User: The target is a putative lumazine-binding protein from Pseudomonadota: MSRLTALEAAIQAYLDTMYDGDLARFDQVFHPTAQLHGWREGKAICWPLAQYRELTAGRPSAKASGAQREEAILSLDLASDRSAIAKVRVRMGKMVFVDYLIFALLDGRWQITAKQFEPDA
The starting binder is a nanobody: EVQLVESGGGLVQAGGSLRLSCAASGFTSIFDDMGWYRQAPGKQRVVVASIYWDLFEHYPDSVKGRFTISRDNAKNTVYLQMNSLKPEDTAVYYCAKYTIVDNKKHPHWGQGTQVTVSS

Backbone model:
């Protein structure tokens, strides 16, 4: 599997996890030290991954509720065969977000080390 | 010292509507999960609506399509809009808010508001 193909698969795994809430895949897609920053409802967010994982685990998934799925990869920028940024658009219920996902190739696997998110109306 | 105050309960005819309010005070976050529960006489307290940190909403089948939870962050208030009410919706309705302390959810409850639906 090429490095680009593996990165695209990791992005797809991220999107699938945001939809179905699969915690085993969540733990594969995110590096344990990942940090989340962004804006929700006018408030700045700073969450370590452990907190985001608990929030994810504590609610029914969008898939379990039959929610509409809407997502797109907007851009992909590889700085090297071990560092990349993906920009994606993801529907989260009634809200749509633009996510900037910082990826690193760690232990042979593309993992998210940072997520910056912004509401896209 | 989280405090929750429910209001908006009362007597209503079957088929009618009510809107419950739950005002939160104290050191809370607008990203805390919140929910509405009800307890009919002789029954256990059960969830009827949830709104999560990411505004995701969940409803059991018994009220889906009839009840809607919503949040007003400016007023630190959560609402339950109840439409097409049935006599079996008669219960004490409780607001709940979950804060996170040491990576654990800690529930806070209001005192409850009575909803009575006459046939």
């Amino acid at each position: 599997m090429s490095r680009l193909t593996a990165l695209e698969a990791a992005i797809q795994a991220y999107l699938d996890t945001m939809y179905d809430g699969d915690l085993a895949r969540f733990d594969q897609v995110f590096h344990p030290t990942a940090q989340l920053h962004g804006w929700r409802e006018g408030k700045a967010i700073c969450w370590p991954l452990a907190q985001y994982r608990e929030l994810t685990a504590g609610r029914p998934s969008a898939k379990a509720s039959g929610a509409q799925r809407e997502e797109a990869i907007l851009s992909l920028d590889l700085a090297s065969d071990r560092s990349a940024i993906a920009k994606v658009r993801v529907r989260m219920g009634k809200m749509v977000f633009v996510d900037y996902l910082i990826f690193a190739l760690l232990d042979g696997r593309w993992q998210i080390t940072a997520k910056q998110f912004e509401p896209d109306a | 010292e989280v405090q929750l105050v429910e209001s908006g309960g009362g007597l209503v005819q079957a088929g009618g509507s009510l809107r419950l309010s739950c005002a939160a005070s104290g050191f809370t976050s607008i990203f805390d999960d919140m929910g509405w529960y009800r307890q009919a006489p002789g029954k256990q307290r059960v969830v009827v609506a949830s709104i999560y940190w990411d505004l995701f909403e969940h409803y059991p089948d018994s009220v889906k399509g009839r009840f809607t939870i919503s949040r007003d962050n400016a007023k630190n208030t959560v609402y339950l809009q109840m439409n097409s009410l049935k006599p079996e919706d008669t219960a004490v309705y409780y607001c709940a808010k979950y804060t996170i302390v040491d990576n654990k959810k800690h529930p806070h409850w209001g005192q409850g508001t009575q909803v009575t639906v006459s046939s």
Where is the site?

Reply: It spans target strand residues including R40, W47 and F97, a helix carrying Q51, E54 and L55, and loops bearing R59 and K94. Numbering runs sequentially along each chain, not by an antibody scheme. All structures and outcomes here are computed, with no experimental check.

User: The first step is Y52D in CDR2. Does the binder hold on any differently?

Reply: Yes, it is predicted to lose hold. Neither the start nor this variant docks reliably, so contacts cannot say why. The start remains the working design.

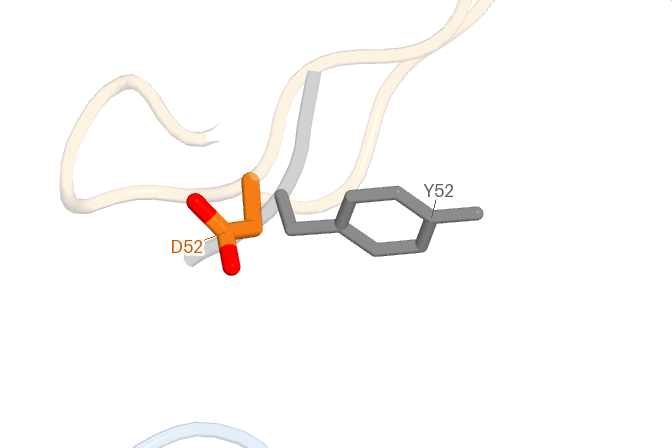
Binder mutation Y52D, with the old side chain gray and the new orange; target residues, blue in close-ups, are too distant to appear. These views use one predicted model apiece and draw its polar contacts as dashes; the discussion ignores those that don't recur across predictions.

User: Report the expected outcome of I30S, L55G and N103G, one mutation in each CDR.

Reply: Binding is likely impaired relative to the start. The placement is still uncertain, and no single mutation can be blamed.

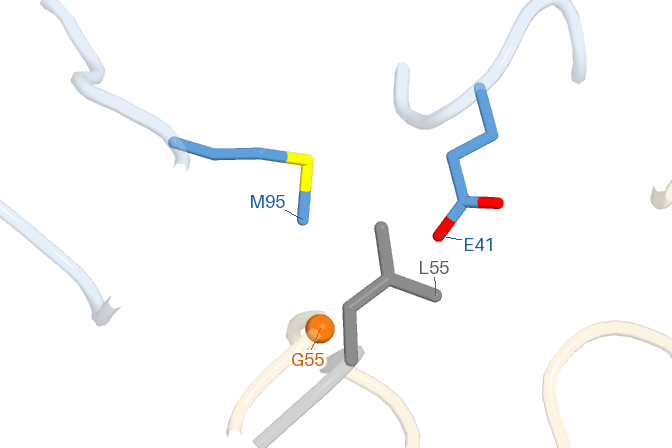
Binder L55G beside target E41 and M95.

User: What does L55D in CDR2 do to affinity?

Reply: It raises predicted affinity and enters the working design. The binder now has a credible pose, with D55 forming a salt bridge to target R40. That attraction presumably outweighs the like charge of nearby target E41.

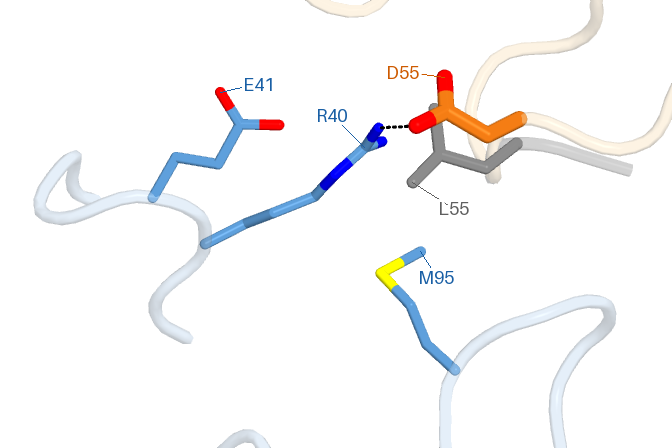
Binder L55D with target R40, E41 and M95.

User: Binder W53 lies against target W47, Y52, L55 and R59, F56 against R59, P60 and S65, and H58 against P60. True or false: W53L, F56T and H58F together weaken binding.

Reply: True, predicted binding becomes far weaker, with no dependable pose. Removing the broad tryptophan ring may matter, but this step does not isolate it.

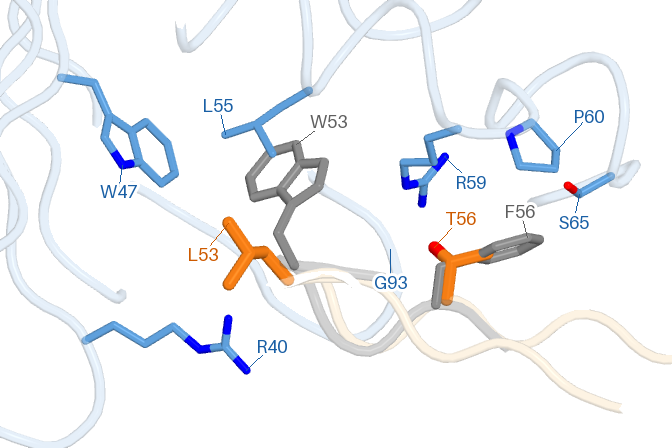
Binder W53L and F56T amid target residues including W47, L55, R59 and P60.

User: Does D55Y, replacing the partner of target R40, weaken binding?

Reply: Yes, sharply in the prediction, and the pose becomes uncertain. Neither tyrosine nor the earlier leucine can form a salt bridge, which suggests that negative charge matters here.

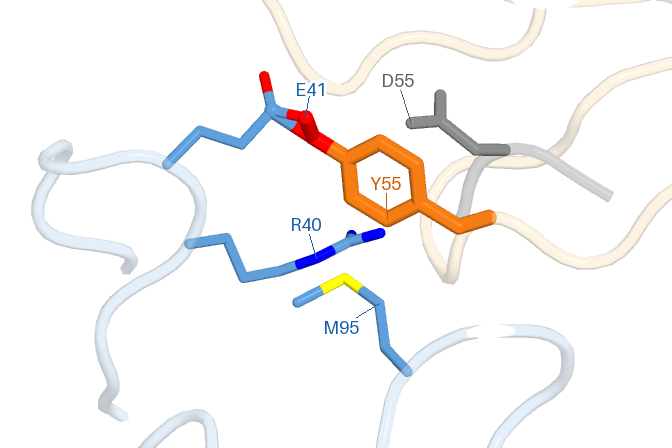
Binder D55Y near target R40, E41 and M95.

User: K105 in CDR3 grazes target E54 and G58. With K105R, does the binder hold on differently?

Reply: Yes, it is predicted to hold on better, so R105 is carried forward. It rests against both residues and hydrogen-bonds to the G58 backbone, perhaps thanks to arginine's reach and extra donors. Binder W53 also trades target Y52 and L55 for F97.

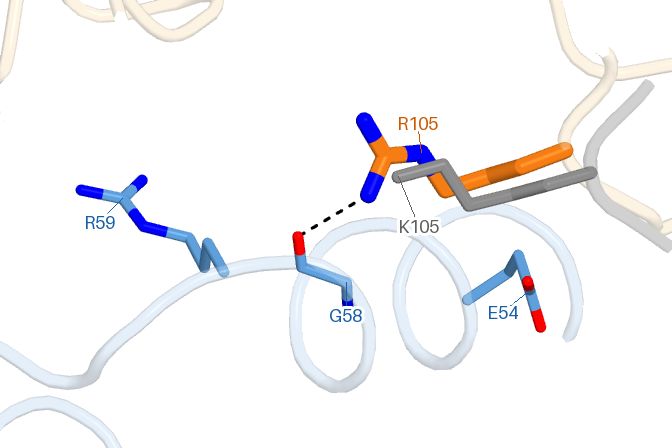
Binder K105R with target E54, G58 and R59.

User: Binder N103 contacts target A50. Report the expected outcome of N103F.

Reply: Binding is likely much impaired. Phenylalanine still meets A50, but binder W53 loses target F97, N73 loses its packing against target E41, and R105 loses its hydrogen bond. The bulky ring may shift the whole binder.

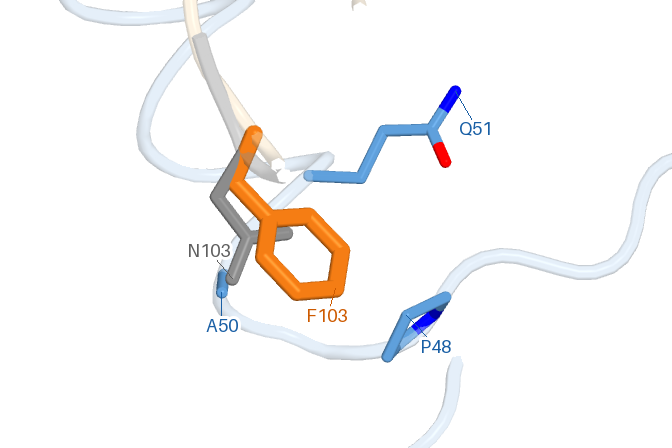
Binder N103F beside target P48, A50 and Q51.

User: D33 in CDR1 only brushes target L55. What does D33L do to affinity?

Reply: It greatly reduces predicted affinity and leaves no trustworthy pose. So slight a contact does not explain the loss.

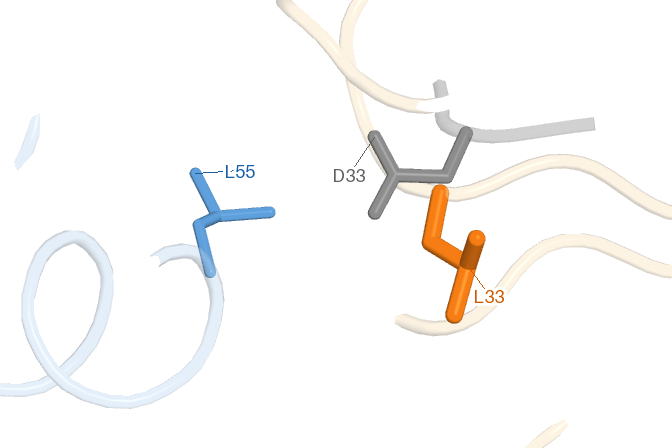
Binder D33L near target L55.

User: Binder F56 contacts target R59, S65 and G93, I100 meets target Q51, E54 and L55, and N103 meets target A50. True or false: F56G, I100Y and N103G together weaken binding.

Reply: False, modelled binding strengthens, and all three join the working design. Y100 keeps the same helix partners, while both glycines make little contact. Binder D54 gains packing against target G93 and a backbone hydrogen bond with K94, W53 regains target L55, and R105 loses most of its contact. Glycine 56 may let CDR2 settle closer, though the credit cannot be divided.

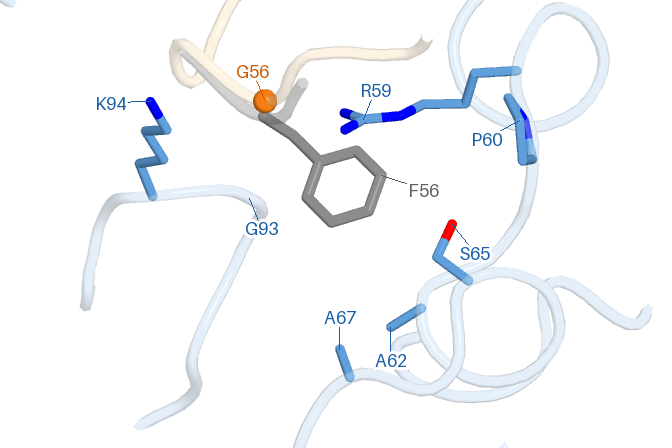
Binder F56G among target residues including R59, S65, G93 and K94.

User: Binder I30 touches target K43, D54 forms a salt bridge with target R59, and G103 skims the helix. Do I30L, D54K and G103S weaken binding?

Reply: Yes, the predicted loss is large, and the binder cannot be placed reliably. Reversing the charge beside R59 is a plausible cause, but it is not tested alone.

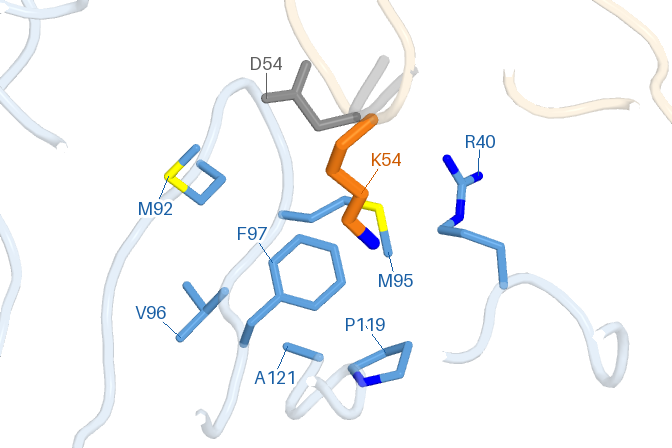
Binder D54K with target residues including R40, M92, M95 and F97.

User: Binder R105 now only grazes target E54 and G58. Does R105D change the hold?

Reply: Yes, the binder is expected to lose much of its hold, along with any clear pose. Aspartate may be repelled by target E54.

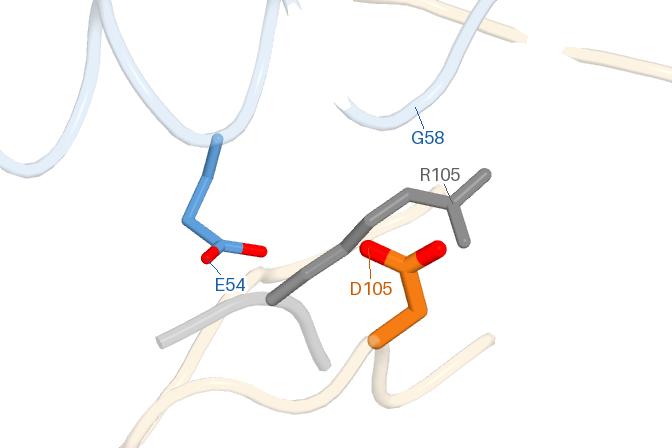
Binder R105D beside target E54 and G58.

User: Report the expected outcome of D33I, at the light contact with target L55.

Reply: Binding is likely far poorer, with no settled pose. Isoleucine fares like leucine, despite the hydrophobic neighbor.

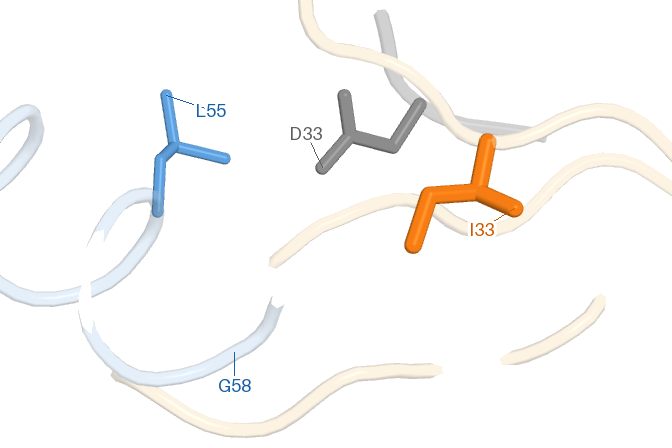
Binder D33I near target L55 and G58.

User: Binder I30 meets target K43, Y100 covers target Q51, E54 and L55, and R105 skims that helix. What do I30S, Y100L and R105K do to affinity?

Reply: They reduce computed affinity greatly, although S30 hydrogen-bonds to target W47, and K105 to target E54 and G58. L100 lacks the contact with target L55, and binder F31 moves from target R40 and E41 to Q51 and L55. The new bonds apparently cannot offset this rearrangement.

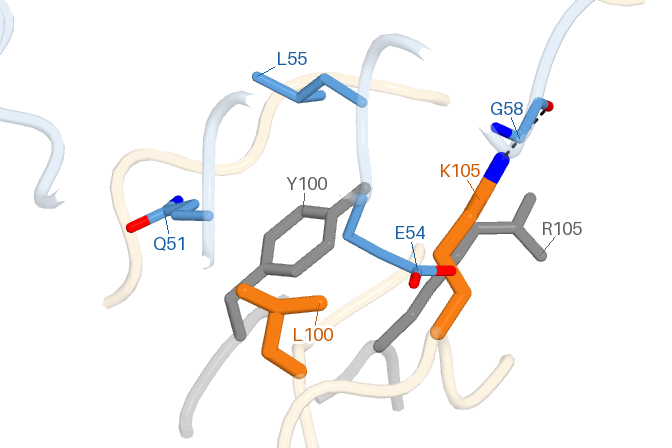
Binder Y100L and R105K with target Q51, E54, L55 and G58.

User: Binder G56 scarcely reaches target R59, G93 and K94. True or false: G56Q weakens binding.

Reply: True, it is predicted to become much weaker. Glutamine hydrogen-bonds to target S65 and the P60 backbone, but binder D54 loses its hydrogen bond to target G93, and E57 its packing against K94. The new contacts seem to come at the neighbors' expense.

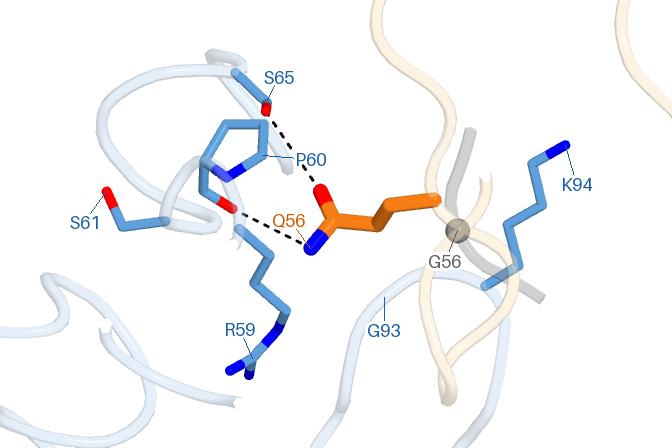
Binder G56Q among target residues including P60, S65, G93 and K94.

User: Binder Y52 rests on target R59 and P60, D55 pairs with target R40, and G56 touches little. Do Y52K, D55K and G56I weaken binding?

Reply: Yes, severely in the prediction, and no reliable pose remains. Two lysines facing target arginines probably bring repulsion, though isoleucine may contribute too.

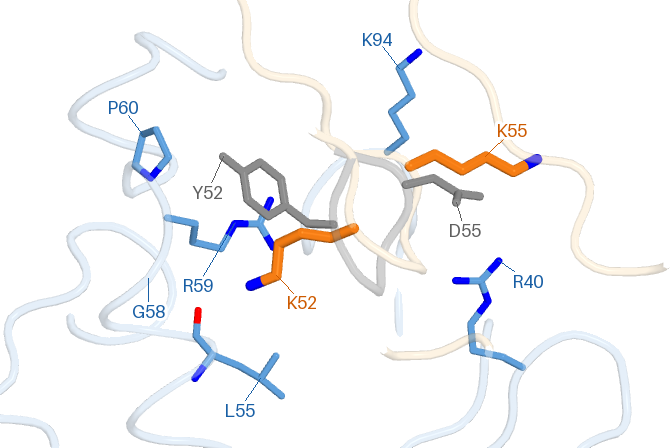
Binder Y52K and D55K with target residues including R40, R59, P60 and K94.

User: Binder G103 lightly touches target A50, Q51 and E54. Does reverting it with G103N change the hold?

Reply: Not really; predicted binding is about the same, and G103 stays. Asparagine rests against A50 again, and a few contacts shift elsewhere. The earlier triple gain therefore probably owes more to F56G, I100Y or both.

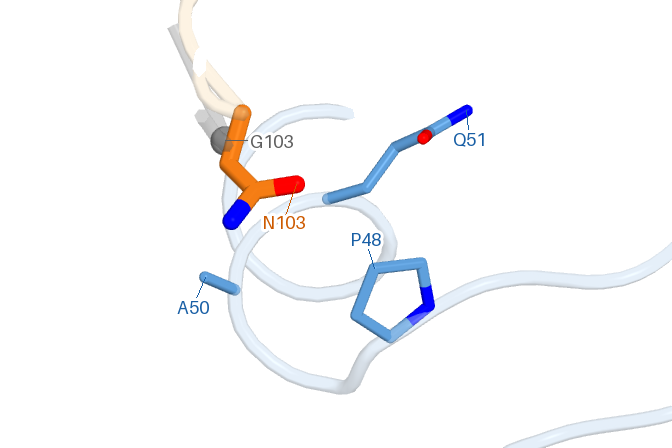
Binder G103N beside target P48, A50 and Q51.

User: Report the expected outcome of D33F, again next to target L55.

Reply: Binding is likely heavily impaired, and the placement is uncertain. With three hydrophobic replacements faring alike, aspartate may support the binder's own loop shape, although the contacts do not show this.

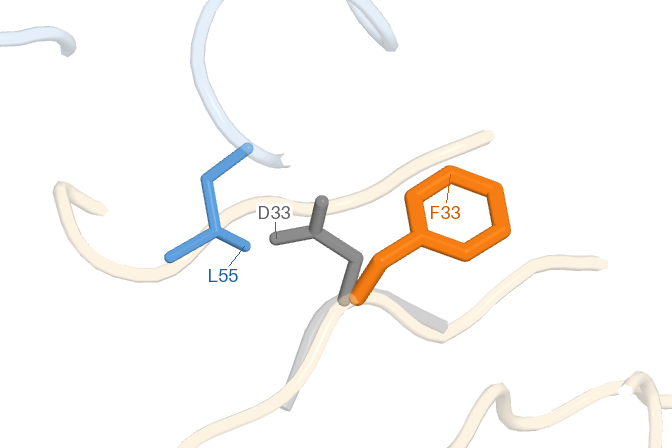
Binder D33F near target L55.

User: What does Y52Q do to affinity, replacing the ring against target R59 and P60?

Reply: It cuts predicted affinity steeply, leaving no convincing pose. Flexible glutamine probably cannot replace the flat surface that tyrosine offers arginine and proline.

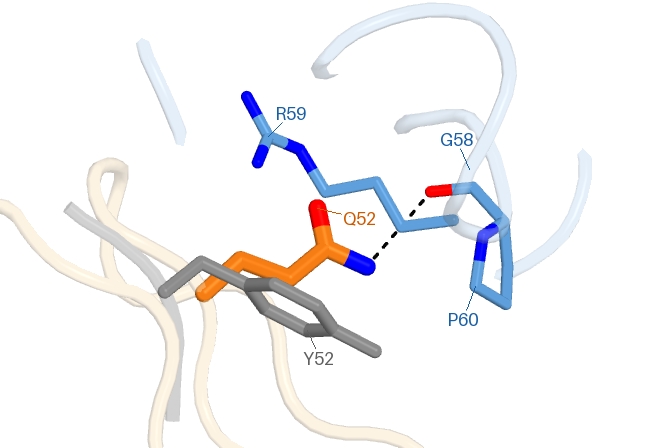
Binder Y52Q with target G58, R59 and P60.

User: Which design ranks highest overall?

Reply: The one carrying L55D, F56G, I100Y, N103G and K105R. It is predicted to bind far better than the start, with a confidently modelled interface: EVQLVESGGGLVQAGGSLRLSCAASGFTSIFDDMGWYRQAPGKQRVVVASIYWDDGEHYPDSVKGRFTISRDNAKNTVYLQMNSLKPEDTAVYYCAKYTYVDGKRHPHWGQGTQVTVSS

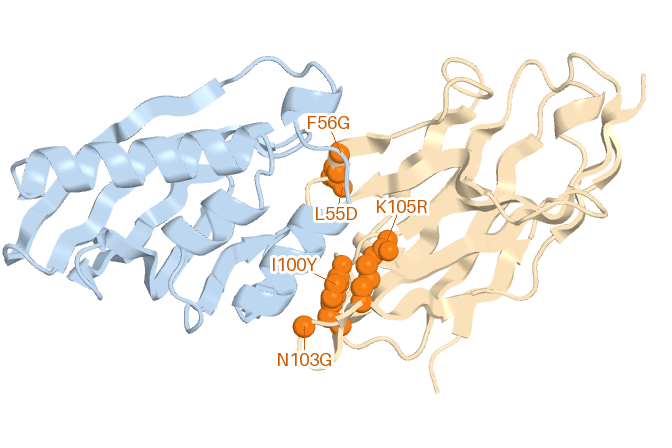
The final complex, with the target pale blue, the binder pale orange and side chains that differ from the start as orange spheres.

User: What does this target want from a binder?

Reply: The predictions favor an acidic, aromatic CDR2. Binder D54, D55 and E57 pair with target R59, R40 and K94 respectively. Binder Y52 covers target R59 and P60, while W53 sits against target W47, L55, M92 and F97. Of these, only D55 and Y52 are supported by single mutations.

Around that core, binder I30 meets target K43, F31 covers target R40, E41, K43 and I45, framework N73 hydrogen-bonds to target E41, and Y100 lies along the helix. The predictions also favor aspartate at binder position 33, glycine at 56, glycine or asparagine at 103, and arginine at 105. They disfavor hydrophobic residues at 33, glutamine at 56, phenylalanine at 103, aspartate at 105 and, judging only from combined mutations, lysines in CDR2.